# Editing a minibinder against an Acetobacteraceae heat-shock protein

A site rich in arginine and lysine poses a chemical problem: a binder must compensate charged groups for the water they lose, while also fitting the nonpolar surface between them. The target here, a heat-shock protein from Acetobacteraceae or possibly one domain of it, presented such a site across helices and loops. All structures and binding outcomes below were predicted computationally, and none was measured by experiment.

Target sequence: MAAGGDEDRDWQRLDKWLWCARVAKTRAECSRLVARGAVRLNRQPVDKPHARIRPGDVMTLALGGPERGTVKVWRVLSLALRRGPAPEARALYEDLTRPASAEAAPPQVPPQAPPAEP

Starting binder, 81 residues: HLSYEEYEEIAQREFKEPRPYDRRELIRLLERMGFSREELERMSMNELEDLAFDYDPEAFDRFVEEVSRRWYEEVVRPRLQ

A model of the two together, with the target as the first chain:
């Protein structure tokens, strides 16, 4: 366990980490996602948005609801300093979701909007 | 015009975007929520963020959106000519 103050701690709140990883637009949406039971940490269901995560944790994310939901499996690579741009967010995790040929339907999750909207 | 990936590279090299807020802006938000500046100045950035979010999640999210929009319009967009 890291010594010292809050900035040296080896954990981060799940709701903040998900928000920094750009799972949802707002932190409140990430908090509600956790409260709805959409997240498992190390195979354990989690319903507390303030649950502590650490590098090395493996999470399972059930996104998109029951009918069209996708399941992602991510390993936490690092804690987030802040909610940064998309490349910084993608560096927070390793995508372990198996890209089997039977990854079923085409992507149904809306893509993140590029900033080049006229 | 720039591709999405070229935009991301420029933003990352020149500025980290979105740039939601610095410590001073977050402390001002918390002061508006009623917290004492003296105590806020002893807290880490993580503690300040969690306090603001836990106290009023909607106000925190509105603050982030407003600061990010201002930063984008004033800093990022002019450089994407």
């Amino acid at each position: 366990m890291a010594a010292g103050g809050d900035e040296d701690r080896d954990w981060q709140r799940l709701d903040k980490w998900l928000w920094c990883a750009r799972v949802a637009k707002t932190r409140a949406e990430c908090s509600r996602l956790v409260a709805r039971g959409a997240v498992r940490l190390n195979r354990q269901p989690v319903d507390k948005p303030h649950a502590r995560i650490r590098p090395g944790d493996v999470m399972t994310l059930a996104l998109g609801g029951p009918e069209r939901g996708t399941v992602k499996v991510w390993r936490v690579l690092s804690l987030a300093l802040r909610r940064g741009p998309a490349p910084e967010a993608r560096a927070l995790y390793e995508d372990l979701t198996r890209p089997a040929s039977a990854e079923a339907a085409p992507p149904q999750v809306p893509p993140q909007a590029p900033p080049a909207e006229p | 015009h720039l591709s999405y990936e070229e935009y991301e590279e420029i933003a990352q090299r020149e500025f980290k975007e979105p740039r939601p807020y610095d410590r001073r802006e977050l402390i001002r938000l918390l002061e508006r929520m009623g917290f004492s500046r003296e105590e806020l100045e002893r807290m880490s950035m993580n503690e300040l963020e969690d306090l603001a979010f836990d106290y009023d999640p909607e106000a925190f999210d509105r603050f982030v959106e407003e600061v990010s929009r201002r930063w984008y319009e004033e800093v990022v967009r002019p450089r994407l000519q």

Each step edited the incumbent, meaning the best design so far. Target residues are identified as such, and all others belong to the binder.

Step 1. E17L changed a loop residue with no steady target contact, and F53R replaced a helix 4 ring that lay against target R27, A28 and S31. The pair produced far weaker predicted binding and was discarded. No reliable pose emerged. Arginine beside target R27 may have been repelled, although the edits were not separated.

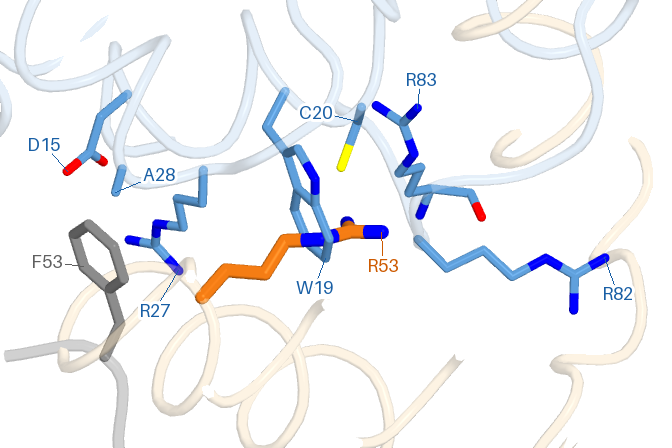
F53R overlaid on the earlier pose near target D15, R27 and A28, with the old side chain gray, the new one orange and target residues blue. Each close-up shows one of several predicted models, with close polar atoms joined by dashes; the description keeps to bonds found in a majority of the models.

Step 2. F53M alone replaced the same ring over target R27, A28 and S31. The variant showed far poorer predicted binding and was dropped. Of the three, M53 reached only target R27. The pose shifted, F60 left target W19, and D61 lost its hydrogen bond to the target R27 backbone. Hydrophobicity alone seemed insufficient without the broad, rigid ring.

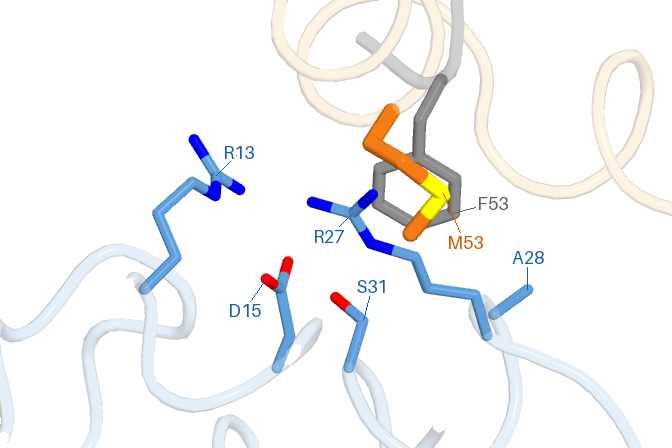
F53M with target R27, A28 and S31.

Step 3. N46Y, D50E and E65H altered a hydrogen-bond partner of target D6 and K16 and salt-bridge partners of target R27 and K25, respectively. The complex was predicted to be far looser than the incumbent's, and the edits were rejected. The binder could not be placed confidently, and no single edit could be blamed.

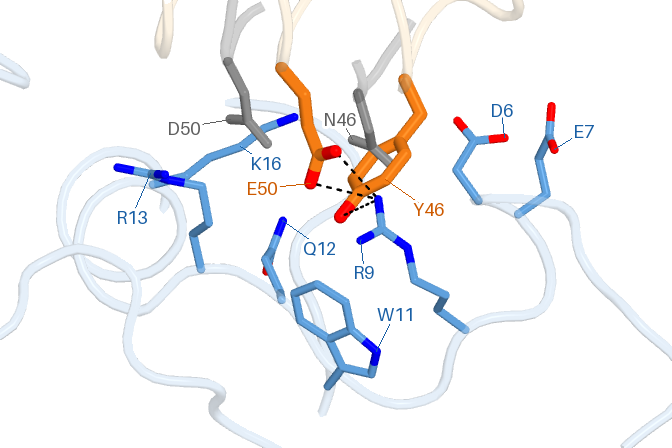
N46Y and D50E with target D6, R9, R13 and K16.

Step 4. V64E put an acid in helix 5 where valine rested on target W19. The computed consequence was roughly preserved binding, and the incumbent stood. E64 still met target W19, in a shifted pose that brought binder R19 near the like charge of target K16. Glutamate's methylene groups probably substituted for valine.

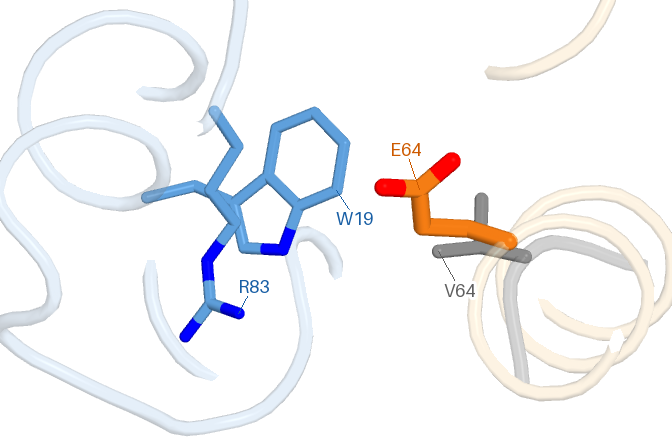
V64E with target W19 and R83.

Step 5. P18W changed a loop proline that grazed target R83, while E49D and D50I changed acids paired with target K16 and R27. Together they were predicted to destabilize the complex greatly and were not kept. No dependable pose resulted. Shortening one acid and removing the other may have left target charges uncompensated, though the bulky tryptophan could also have contributed.

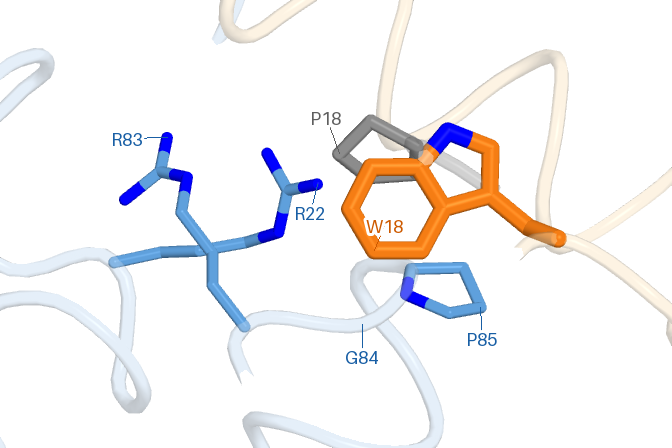
P18W overlaid on the earlier pose near target R83, G84 and P85.

Step 6. M45L changed a helix 4 residue lacking stable target contact. It made for an essentially unchanged binder in the prediction and was not adopted. The pose shifted and D50 gained a salt bridge to target K16, but L45 found no steady partner, which may explain the tolerance.

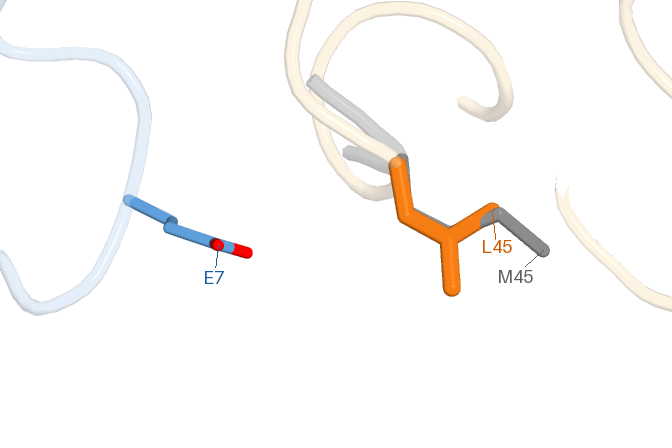
M45L with target E7.

Step 7. D54E lengthened the helix 4 acid paired with target R13, and V64E again replaced the valine on target W19. The combination produced far weaker predicted binding and was discarded. Both contacts survived a shift in pose, so they did not explain the loss. Because V64E alone had been neutral, D54E was implicated, by itself or in combination.

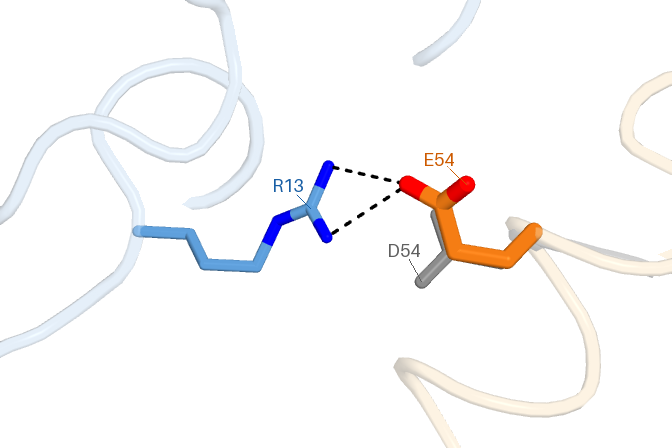
D54E with target R13.

Step 8. Y4L changed a helix 1 residue without a steady partner, and P18Y replaced the proline that brushed target R83. The variant showed about the same predicted binding, leaving the incumbent in place. L4 remained unengaged, while Y18 lay against target P85 and hydrogen-bonded through its backbone to target R82. These added contacts brought no evident net benefit.

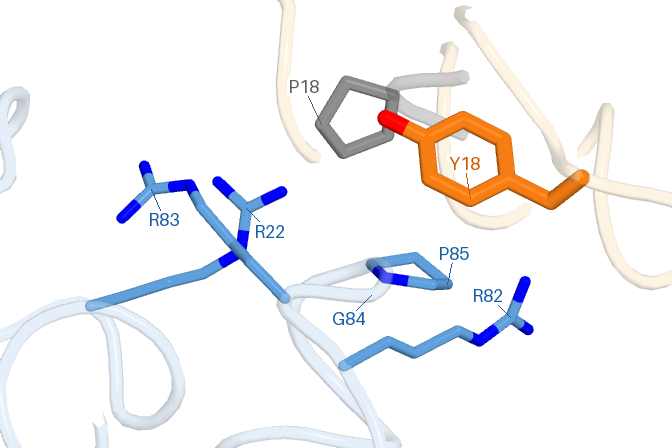
P18Y with target R82, R83 and P85, the old binder overlaid on the new pose.

Step 9. R19Y replaced a loop arginine that had no lasting target contact. The complex was predicted to be tighter, and the variant became the incumbent. Y19 settled against target R82. The gain plausibly came from this packing, from removing a positive charge near a basic surface, or from both.

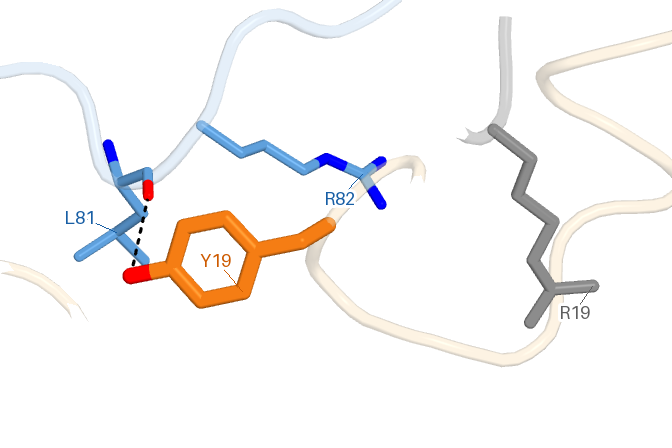
R19Y with target L81 and R82, the old binder overlaid on the new pose.

Step 10. F53D replaced the ring on target R27, A28 and S31, and D61T replaced a helix 5 acid that touched target T26 and hydrogen-bonded to the backbone of target R27 and A28. The computed consequence was greatly weakened binding, and neither edit was kept. The pose was uncertain. An acid at position 53 apparently could not make up for losing both the ring and the backbone-binding carboxylate.

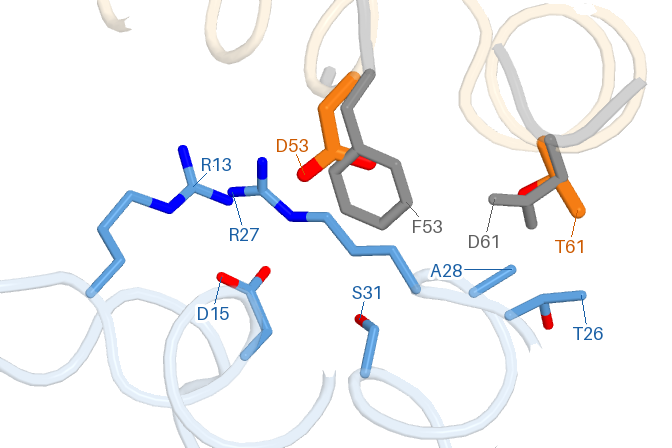
F53D and D61T overlaid on the earlier pose near target T26, R27, A28 and S31.

Step 11. Q12H changed a helix 1 residue lying on target P85, D22Y an unengaged helix 2 residue, and V64Q the valine on target W19. The edits were predicted to stabilize the complex, and all were carried forward. H12 and Q64 kept those partners, and Y22 had none. In the shifted pose, S44 moved its hydrogen bond from target D6 to target E7, which N46 also engaged. The benefit may therefore have been indirect, and no one edit could be credited.

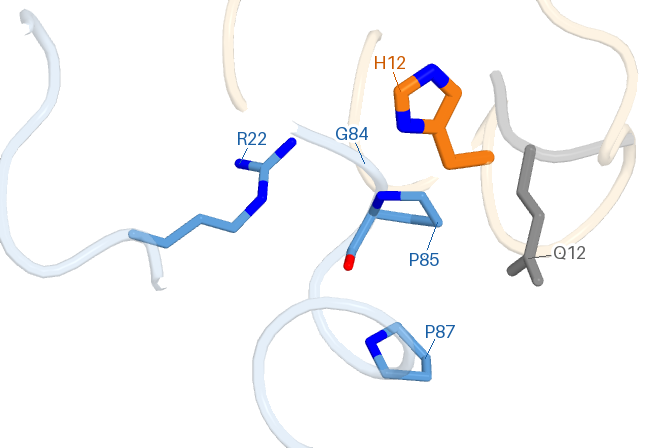
Q12H with target R22, G84 and P85.

Step 12. H12L changed the residue on target P85, N46K the hydrogen-bond partner of target E7, Q12 and K16, and F60W the helix 5 ring against target W19 and R27. They made for a far worse predicted binder and were rejected. No trustworthy pose was obtained. Repulsion between K46 and target K16, or crowding by W60, were possible causes.

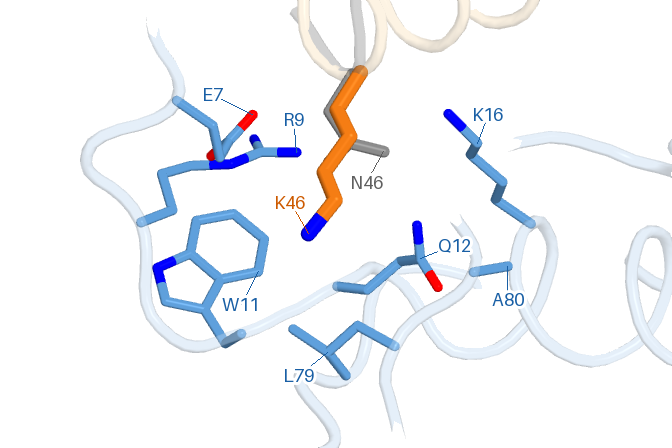
N46K overlaid on the earlier pose near target E7, Q12 and K16.

Step 13. H12D replaced the histidine on target P85, while Y22D and Q64V restored starting residues at an unengaged position and against target W19, respectively. These edits produced weaker predicted binding, and the incumbent stood. V64 still touched target W19, but D12 had no steady partner. As the pose shifted, Y19 regained target R82, E8 lost its salt bridge to target R22, and S44 left target E7. Aspartate perhaps covered the target proline less well than glutamine or histidine, although the reversions could also account for the loss.

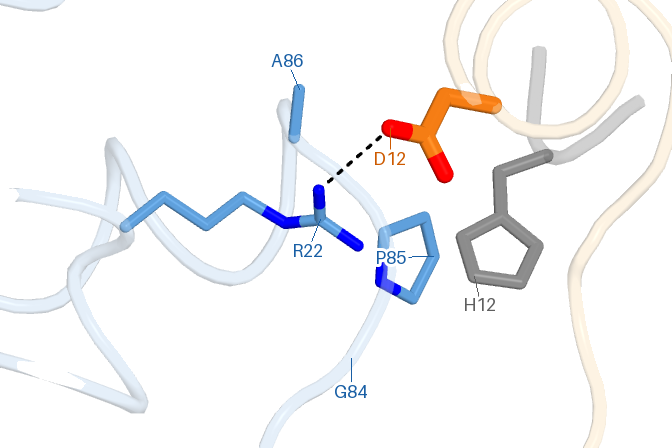
H12D with target R22, G84 and P85.

Step 14. R23H changed a helix 2 arginine that skimmed target G4 and G5, and S68H a helix 5 residue without stable contact. The variant showed better predicted binding and became the incumbent. H23 rested on target A3 and hydrogen-bonded to the target G4 backbone, whereas H68 stayed unengaged. Elsewhere, Y4 met target K25, H12 bonded to the target R83 backbone, and the F15 backbone bonded to target R82. Compact histidine may have suited the target's small N-terminal residues, but R23H was not tested alone.

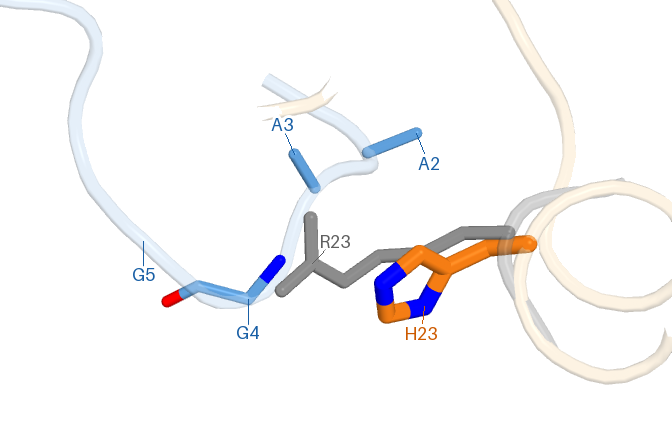
R23H with target A3, G4 and G5.

Step 15. P18K replaced the loop proline, which by then lay against target L81 and R82. The complex was predicted to be far looser, and proline was retained. K18 found no steady partner, the pose moved, Y4 left target K25, and E8 lost salt bridges to target R22 and R83. Since tyrosine had been tolerated here in an earlier design, lost packing or added positive charge seemed likelier causes than a strict need for proline.

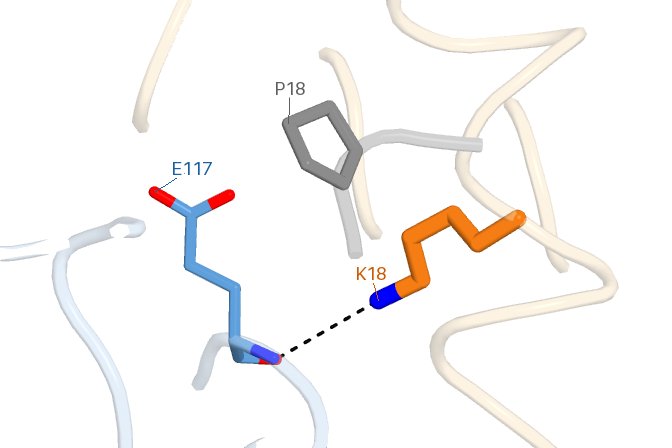
P18K with target E117, the old binder overlaid on the new pose.

Step 16. E49D shortened the acid paired with target K16, and F53I replaced the ring on target R27, A28 and S31. The computed consequence was greatly weakened binding, and the pair was discarded. No pose could be assigned with confidence. Loss of the ring was a plausible cause, given step 2, while the share of E49D remained unknown.

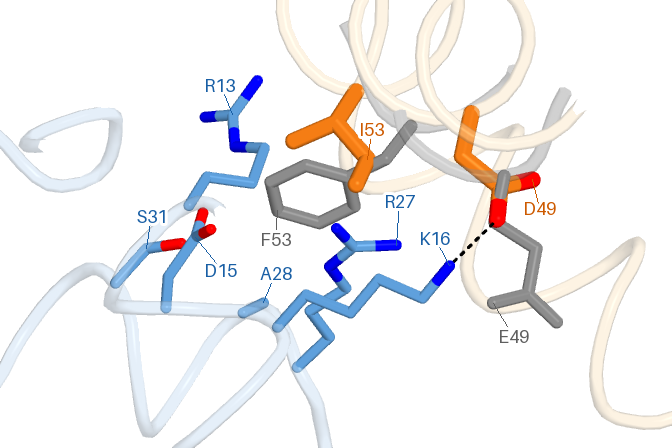
F53I and E49D with target K16, R27, A28 and S31.

The best design came from step 14 and carried Q12H, R19Y, D22Y, R23H, V64Q and S68H. Its predicted binding was far better than that of the start, and its interface was modelled with confidence.

Final sequence: HLSYEEYEEIAHREFKEPYPYYHRELIRLLERMGFSREELERMSMNELEDLAFDYDPEAFDRFQEEVHRRWYEEVVRPRLQ

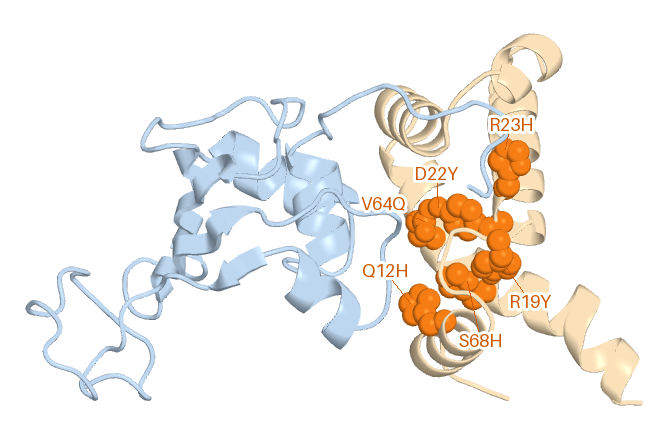
The final complex, with the target pale blue, the binder pale orange and side chains that differ from the start as orange spheres.

Overall, the predictions favored aromatic packing flanked by acidic and polar groups on helices 4 and 5. Phenylalanine at position 53, against target R27, A28 and S31, was the clearest preference. Around it, E49 paired with target K16, D50 with target R9 and R27, and D54 with target R13. N46 hydrogen-bonded to target E7, Q12 and K16, F60 covered target W19, and D61 held the target backbone. Support for these surrounding residues came only from combined edits. Position 64 kept its contact with target W19 as valine, glutamate or glutamine.

At the edges, the predictions favored uncharged side chains able to pack against the target's loops: H12 at target P85, P18 at target L81 and R82, and H23 at target A3. Tyrosine was preferred to arginine at position 19, although its contact did not persist in the final complex. The predictions weighed against replacing F53, adding positive charge near the basic surface, and assuming that aspartate and glutamate were interchangeable at the interface.